Editing a minibinder against Ktr system potassium uptake protein A

The target is Ktr system potassium uptake protein A from Planctomycetota.

Target sequence, possibly one domain of the protein: MKSFVIVGLGRFGQCMLDSLIRRKCEVLVIDQDEDKIQWARDRATKAIKVDALNQELFTELLPDKVECAIVDLGDAMERSILVTNHLKKCGIEKIVVEAVNREHAEILEIVGATRIVYPEEEAAEHLAGLLAGGGALDFFAVSERFGMVEIPVPRDWAGKKPIELKLREKAGIEVVAVRSPTTDSSQENWQLLTGEYVFNPSDIVIVAGSSEGIGRLTKD

Starting minibinder, 66 residues: MSKEQSEKLEELIEMIKIMAGLLKQGDTEGLRKKVEDFKKFMEENPDVRTPAFDDILNDFEEEVNS

Predicted starting complex, target first:
């Protein structure tokens, strides 16, 4: 059973709590706000009202083994930096922090954050890609020359091997990864394509290539 | 695919998502750092390095240097 610590119950922190508990993880939640702690008390493994800057008390509350710490202190950039540094000093190897901007993220990385997230911007980018891209389930970086999309496998690929399609030669695109939708239990669904892989009609693929090639693919 | 390879692949995909976000934000310095992380990760993990990932790296490097 994996143990997590969430410091701060902003929207990202609340969503992380719900998602981790649904996955049968142990979650310690720390926040100064009484109402947020009362909300969390029946959801988290443990919810404690404490100032995370009280380093002595915070250190004593931590489980012996923490898989990952999540810091969501919103616009309190200075507090998020100090808490991140303390978590690093406590020996926590994986520290995910919501950043407000690039300057904030740079400092967070210096003091120990191992992953920076921008949840609202990431969600907006995904949705904008779907709305503008025509059939794409997820739409990653697009520049004038380069695009990348997460799409359902095109109908005419089903039952064929990647080598039979010659996508790089004919369309200027490559399949980066494939997954077959299954139950929620399969986080390891992304796979590299082997030469023997045969596309399933229900597959989802990540495709990269020229913006022109991506555009033609997403219209089919 | 081993459990270890699957975890490495997921990390590469996550790095790409982060780089795409940084590019859209116009965060060139953040993008440069993450591109170096991505490159180093592929050099350290050749079992999950593919021509597709190399092409992605090249495209992001061009964006950083433009």
């Amino acid at each position: 059973m994996k143990s997590f610590v969430i410091v701060g119950l902003g929207r990202f922190g609340q969503c992380m709590l719900d998602s981790l508990i649904r996955r049968k993880c142990e979650v310690l939640v720390i926040d100064q706000d009484e109402d947020k702690i009362q909300w969390a008390r029946d959801r988290a493994t443990k919810a404690i009202k404490v100032d995370a800057l009280n380093q002595e008390l915070f250190t004593e509350l931590l489980p012996d083994k923490v898989e990952c710490a999540i810091v969501d202190l919103g616009d309190a950039m200075e507090r998020s930096i100090l808490v991140t540094n303390h978590l690093k000093k406590c020996g926590i190897e994986k520290i995910v922090v919501e950043a407000v901007n690039r300057e904030h993220a740079e400092i967070l990385e210096i003091v120990g954050a191992t992953r920076i997230v921008y949840p609202e911007e990431e969600a907006a980018e995904h949705l904008a890609g779907l709305l503008a891209g025509g059939g794409a389930l997820d739409f990653f970086a697009v520049s004038e020359r380069f695009g990348m999309v997460e799409i359902p496998v095109p109908r005419d690929w089903a039952g064929k091997k990647p080598i039979e399609l010659k996508l790089r030669e004919k369309a200027g695109i490559e399949v980066v990864a494939v997954r077959s939708p299954t139950t929620d239990s399969s986080q390891e669904n992304w796979q590299l394509l082997t030469g023997e892989y045969v596309f399933n009609p229900s597959d989802i693929v990540i495709v990269a290539g020229s913006s022109e090639g991506i555009g033609r693919l997403t219209k089919d | 695919m081993s459990k270890e390879q699957s975890e490495k692949l997921e990390e590469l995909i996550e790095m790409i998502k982060i780089m795409a976000g940084l590019l859209k934000q116009g965060d060139t310095e953040g993008l440069r750092k993450k591109v170096e992380d991505f490159k180093k990760f592929m050099e350290e993990n050749p079992d999950v390095r593919t021509p597709a990932f190399d092409d992605i790296l090249n495209d992001f490097e061009e964006e950083v240097n433009s």

All structures and binding changes here are computed predictions, not experimental observations.

The first step is E10N/L23Y, which is predicted to beat the starting design on binding. Both positions lie in the binder's first helix. L23 has no lasting contact with the target, whereas Y23 rests against target V142 and S143. E10 only grazes target W190, whereas N10 forms a hydrogen bond to the backbone of target E188. The ring's longer reach may help, as may a neutral amide beside an acidic residue, but their effects cannot be separated here. Both edits are carried forward.

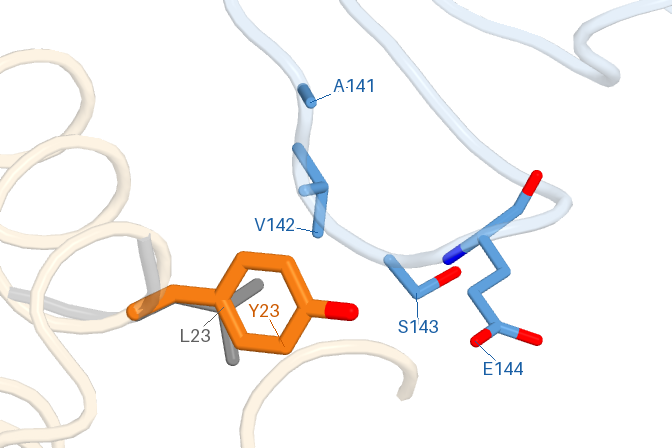
L23Y with target A141, V142, S143 and E144, the old side chain in gray, the new one in orange and target residues in blue. Each close-up shows one of several predicted models, with close polar atoms joined by dashes; only those that persist from model to model count as bonds in the text.

The next step, D59N in the third helix, is a probable improvement in modelled binding. Both side chains lie against target F146, but the aspartate's hydrogen bond to target S143 disappears, as does binder E63's contact with that serine. These losses do not explain a gain. One inference is that a neutral amide is easier than a charged carboxylate to shield from water beside an aromatic ring. N59 is kept.

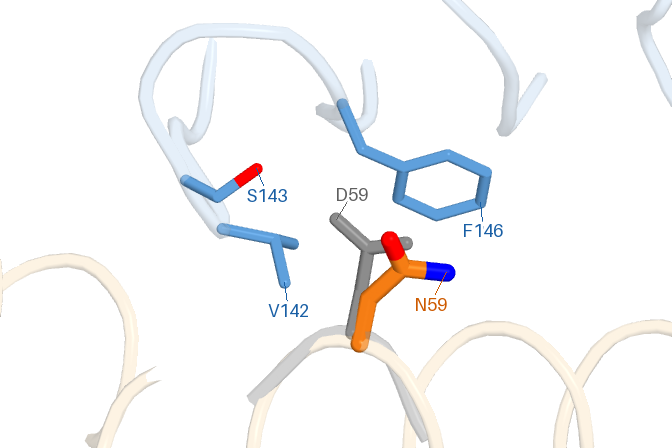
D59N with target V142, S143 and F146.

With E11W/A20S, both in the first helix, the binder is expected to end up binding better. Position 11 has no stable target partner before or after. S20 preserves the alanine's contact with target F140 and adds a hydrogen bond to the backbone of target A141. Elsewhere, binder E63 regains target S143, and binder M1 leaves target L192. A small hydroxyl satisfying a backbone group is a plausible source of the gain, although it is not tested alone. Both edits join the best design so far.

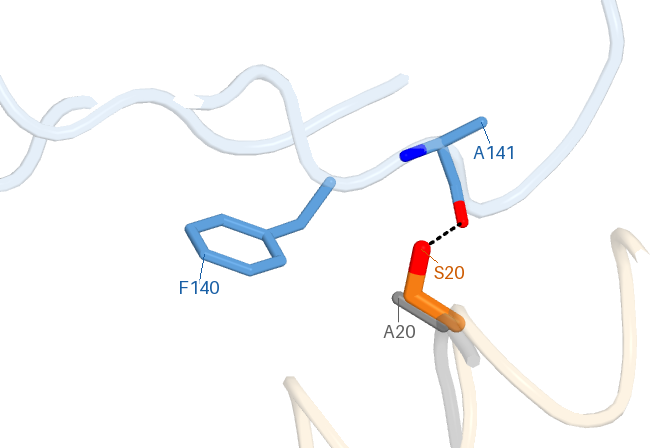
A20S with target F140 and A141.

According to the prediction, I16V/Y23L makes the binder no better or worse at holding the target. In the first helix, V16 still reaches target M148, as I16 does. Y23 by now touches target A141, V142 and S143 and hydrogen bonds to the E144 backbone, while L23 retains only V142. Binder A52 also loses target E174. The tie suggests that the tyrosine is dispensable despite its contacts, unless the valine compensates. Neither edit is kept.

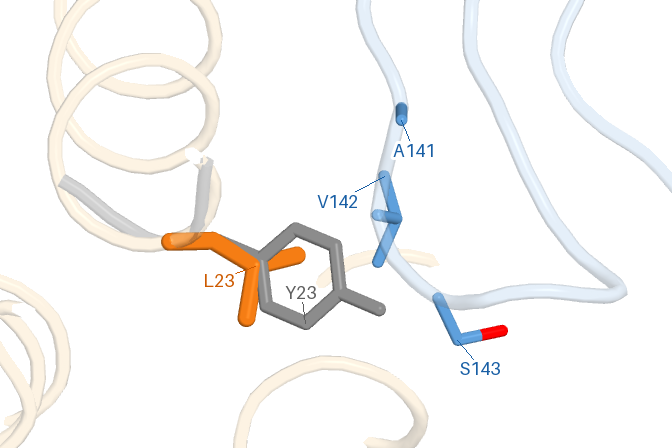
Y23L with target A141, V142 and S143.

Against the best design so far, I56M/F60W/E63Q loses heavily on predicted binding. These third-helix positions keep their respective target partners, A208, V142 and S143, and M56 also reaches target M148. Binder M1 regains target L192, and binder S6 and N10 gain hydrogen bonds to the target backbone, so the contacts do not account for the loss. Perhaps the bulkier tryptophan or the more flexible methionine fits this nonpolar surface poorly. The edits are dropped.

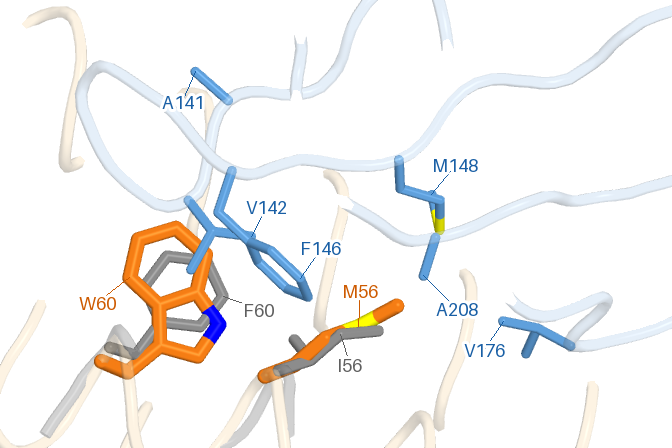
I56M and F60W with target A141, V142, F146, M148, V176 and A208.

K17M/S20W/V48Q brings a large impairment in computed binding. Beforehand, K17 and S20 in the first helix both lean on target F140, with K17 forming a salt bridge to target E150 and S20 bonding to the A141 backbone. Binder V48, in a loop, just brushes target L192. The variant cannot be placed reliably on the target, so its contacts are unknown. Methionine cannot supply the salt bridge, and tryptophan may be too large for the serine's site. None of the edits is retained.

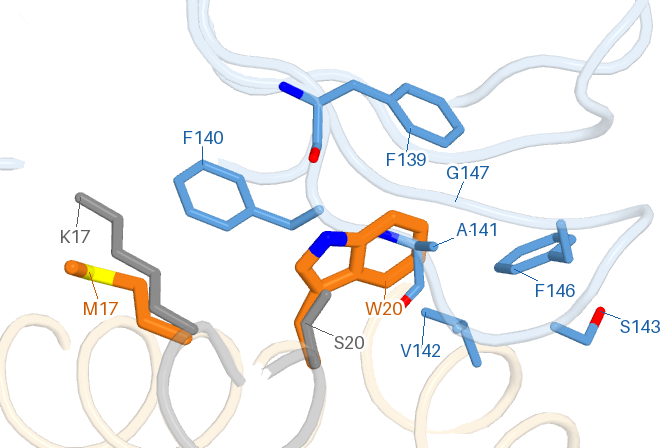
S20W and K17M, overlaid on the earlier design's pose, with target F139, F140, A141, V142, S143, F146 and G147.

As for N10Y/S20F, the binder is predicted to end up binding far worse. Position 10 stays at the fringe, near target E188. F20 spreads across target F140, A141, V142 and M148 but gives up the serine's hydrogen bond. Nearby, binder Y23 loses target A141 and its bond to the E144 backbone. Gains elsewhere, including a salt bridge from binder E62 to target R145, do not rescue the design. A ring at position 20 may crowd its neighbours out of place. Both edits are discarded.

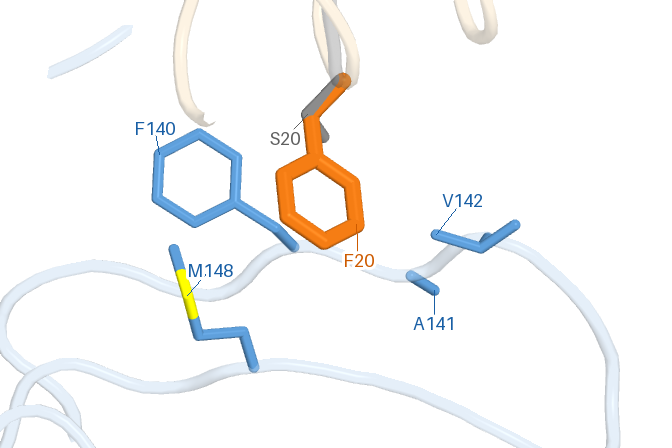
S20F with target F140, A141, V142 and M148.

In the prediction, S6N/P51Y leaves the binder about equally good at holding the target. In the first helix, N6 turns the serine's glancing approach into a contact with target N189 and a hydrogen bond to the W190 backbone. In the third helix, Y51 lies against target R168, which the proline hardly reaches. Such peripheral contacts may only repay the cost of displacing water and ordering side chains. The best design so far is unchanged.

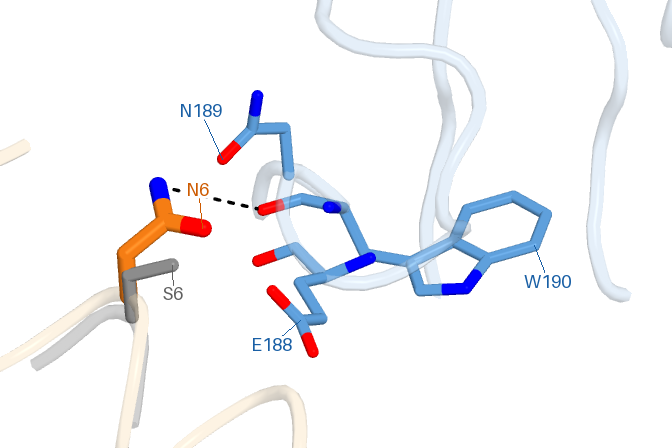
S6N with target E188, N189 and W190.

Compared with the best design so far, L9F/F53Y is expected to lose on binding by a wide margin. L9, in the first helix, nestles against target W190, Q191 and L192, but F9 keeps only L192, which binder T50 no longer touches. In the third helix, Y53 meets target V176 just as F53 does. The rigid ring may fit the leucine's site badly, or the added hydroxyl may be costly against a nonpolar valine. L9 and F53 stay.

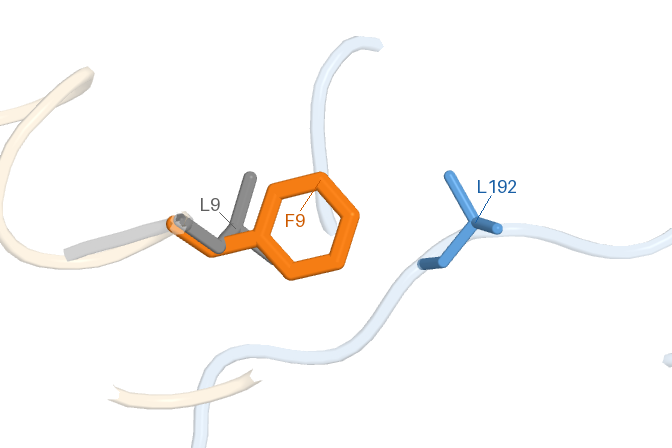
L9F with target L192.

For I13D/K17R, the prediction is a severe impairment of binding. In the first helix, I13 sits against target W190 and I206, while K17 contacts target F140 and pairs with E150. No trustworthy arrangement of the new complex emerges. Since arginine preserves the positive charge, the likelier cause is the aspartate, which would put a charge on a hydrophobic patch, though this step does not isolate it. Neither edit is adopted.

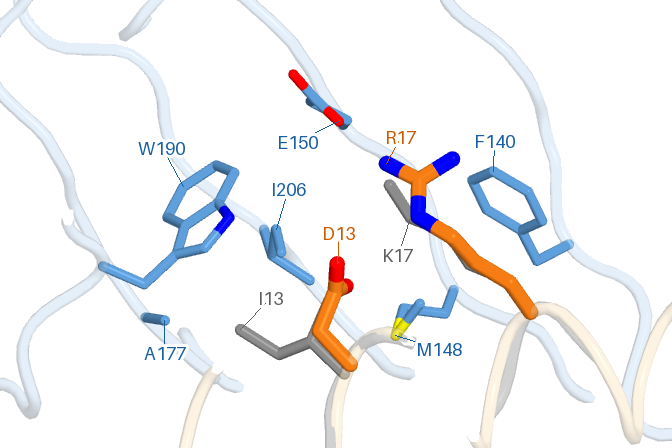
I13D and K17R, overlaid on the earlier design's pose, with target F140, M148, E150, A177, W190 and I206.

With D47N/P51V, the binder is computed to bind about as well as before. Loop position 47 skims target L192 with either side chain, and V51, like the proline, scarcely meets target E174. Binder N10 gains a hydrogen bond to the target E188 backbone, while binder D55 loses its salt bridge to target R168. These changes may cancel, or each may matter little. The edits are not carried forward.

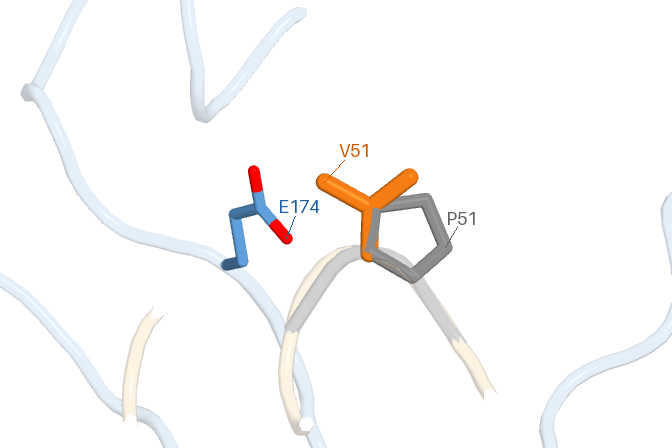
P51V with target E174.

According to the prediction, S6R/I16L/P51Q makes the binder better at holding the target. S6 lightly touches target N189 and W190, whereas R6 has no persistent partner. Q51 remains marginal to target R168 and E174, and L16 keeps the isoleucine's contact with target M148. The new contact is indirect, as binder I56 now reaches M148 too. Leucine's different branching may let the two helices settle around that methionine, but the contacts do not establish a cause. All three edits are kept.

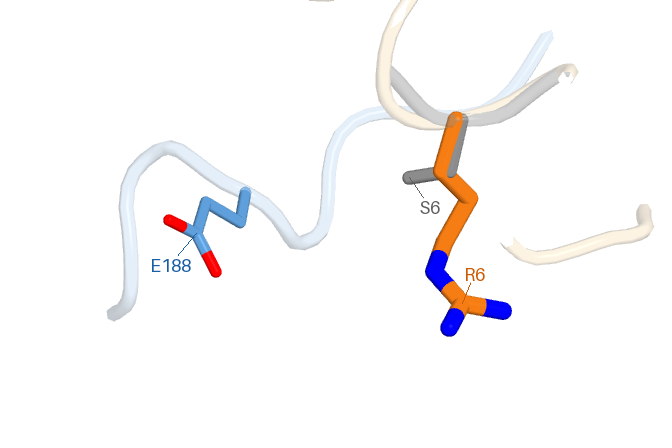
S6R with target E188.

Against the best design so far, L16M likely ties on modelled binding. The longer side chain extends from target M148 to V176 and I206. Binder V48 and I56 gain contacts with target L192 and V176 respectively, while binder E14 comes near the similarly charged target E188. That repulsion, or the cost of ordering a flexible methionine, could offset the extra packing. L16 stays.

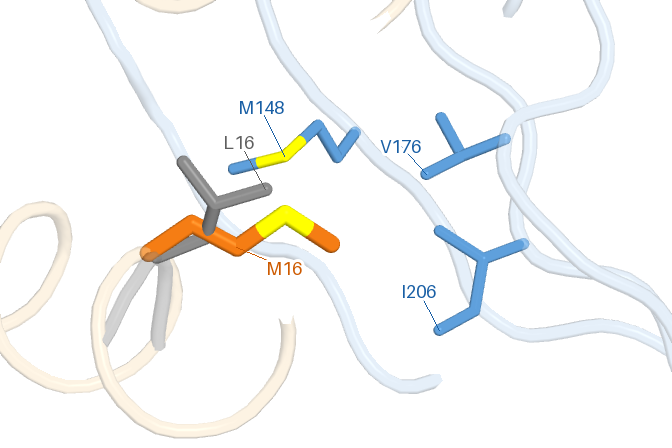
L16M with target M148, V176 and I206.

A52G/N59H, in the third helix, is a probable impairment of computed binding. A52 fits against target E174 and V176, whereas G52 offers only a hydrogen bond from its backbone to E174. H59 touches target F146, as the asparagine does. Glycine removes a nonpolar contact and tends to loosen helices, which could explain the loss, although histidine may contribute. Both edits are set aside.

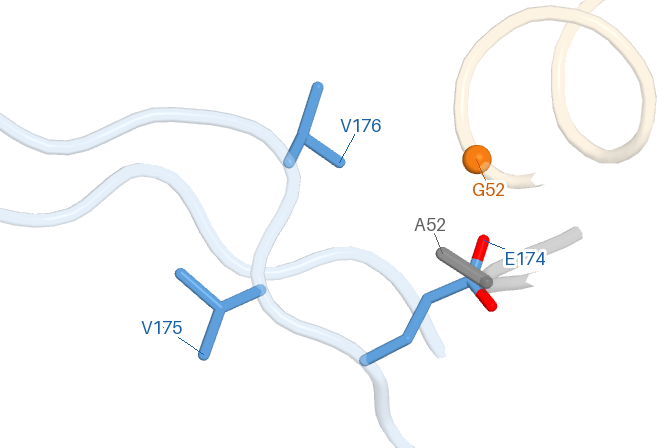
A52G with target E174, V175 and V176.

As for N10D/S20Y/E63P, the binder is predicted to end up binding much worse. It shifts on the target, and Y20 meets target L137 and F140, bonding to the backbone of D138 instead of A141. Binder Y23 loses target V142, S143 and E144, P63 loses the glutamate's contact with target S143, and position 10 remains peripheral. Bulk at position 20 is again a plausible cause, but proline may also disrupt the third helix. These edits are dropped.

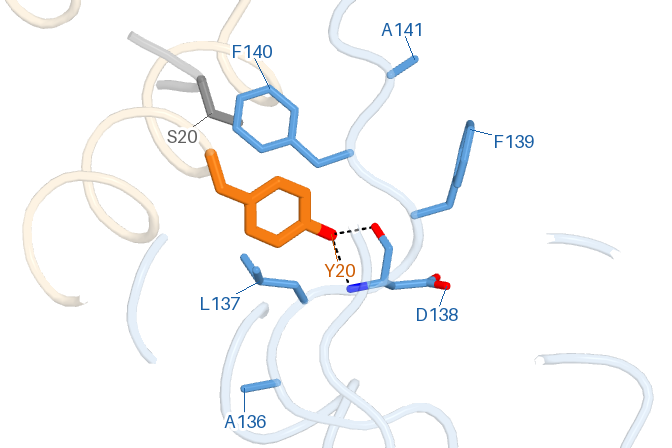
S20Y with target A136, L137, D138, F139, F140 and A141.

The best design overall carries S6R/E10N/E11W/I16L/A20S/L23Y/P51Q/D59N. It is predicted to bind far better than the start, and its interface is modelled with confidence.

Final sequence: MSKEQREKLNWLIEMLKIMSGLYKQGDTEGLRKKVEDFKKFMEENPDVRTQAFDDILNNFEEEVNS

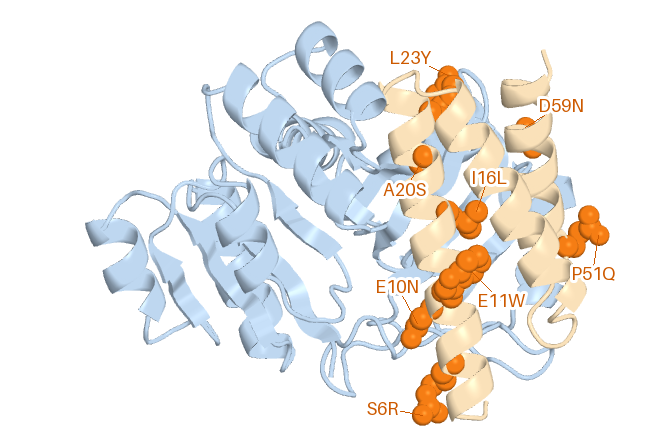
The whole final complex, with the target in pale blue, the binder in pale orange and side chains that differ from the start as orange spheres.

The predictions favor a binder that lays two helices across the target's largely nonpolar strands and adjoining loops. On the first helix, that means aliphatic side chains: L9 against target W190 to L192, I13 against target W190 and I206, and leucine or methionine at 16 against target M148. Binder K17 supplies a positive charge for target E150, and a small S20 reaches the target A141 backbone. Binder Y23 covers target A141 to E144, though leucine may serve. On the third helix, nonpolar A52, F53, I56 and F60 cover target V176, M148, A208 and V142. Beside target F146, neutral asparagine is favored over aspartate at 59, the only gain traced to a single edit.

The predictions argue most consistently against an aromatic residue at binder position 20, although each was tried alongside other edits. With the same caveat, they discourage a negative charge at 13, glycine at 52, proline at 63, and the combinations L9F/F53Y and I56M/F60W/E63Q. Fringe positions 6, 47 and 51 appear to tolerate varied side chains, and adding contacts there does not by itself promise stronger predicted binding.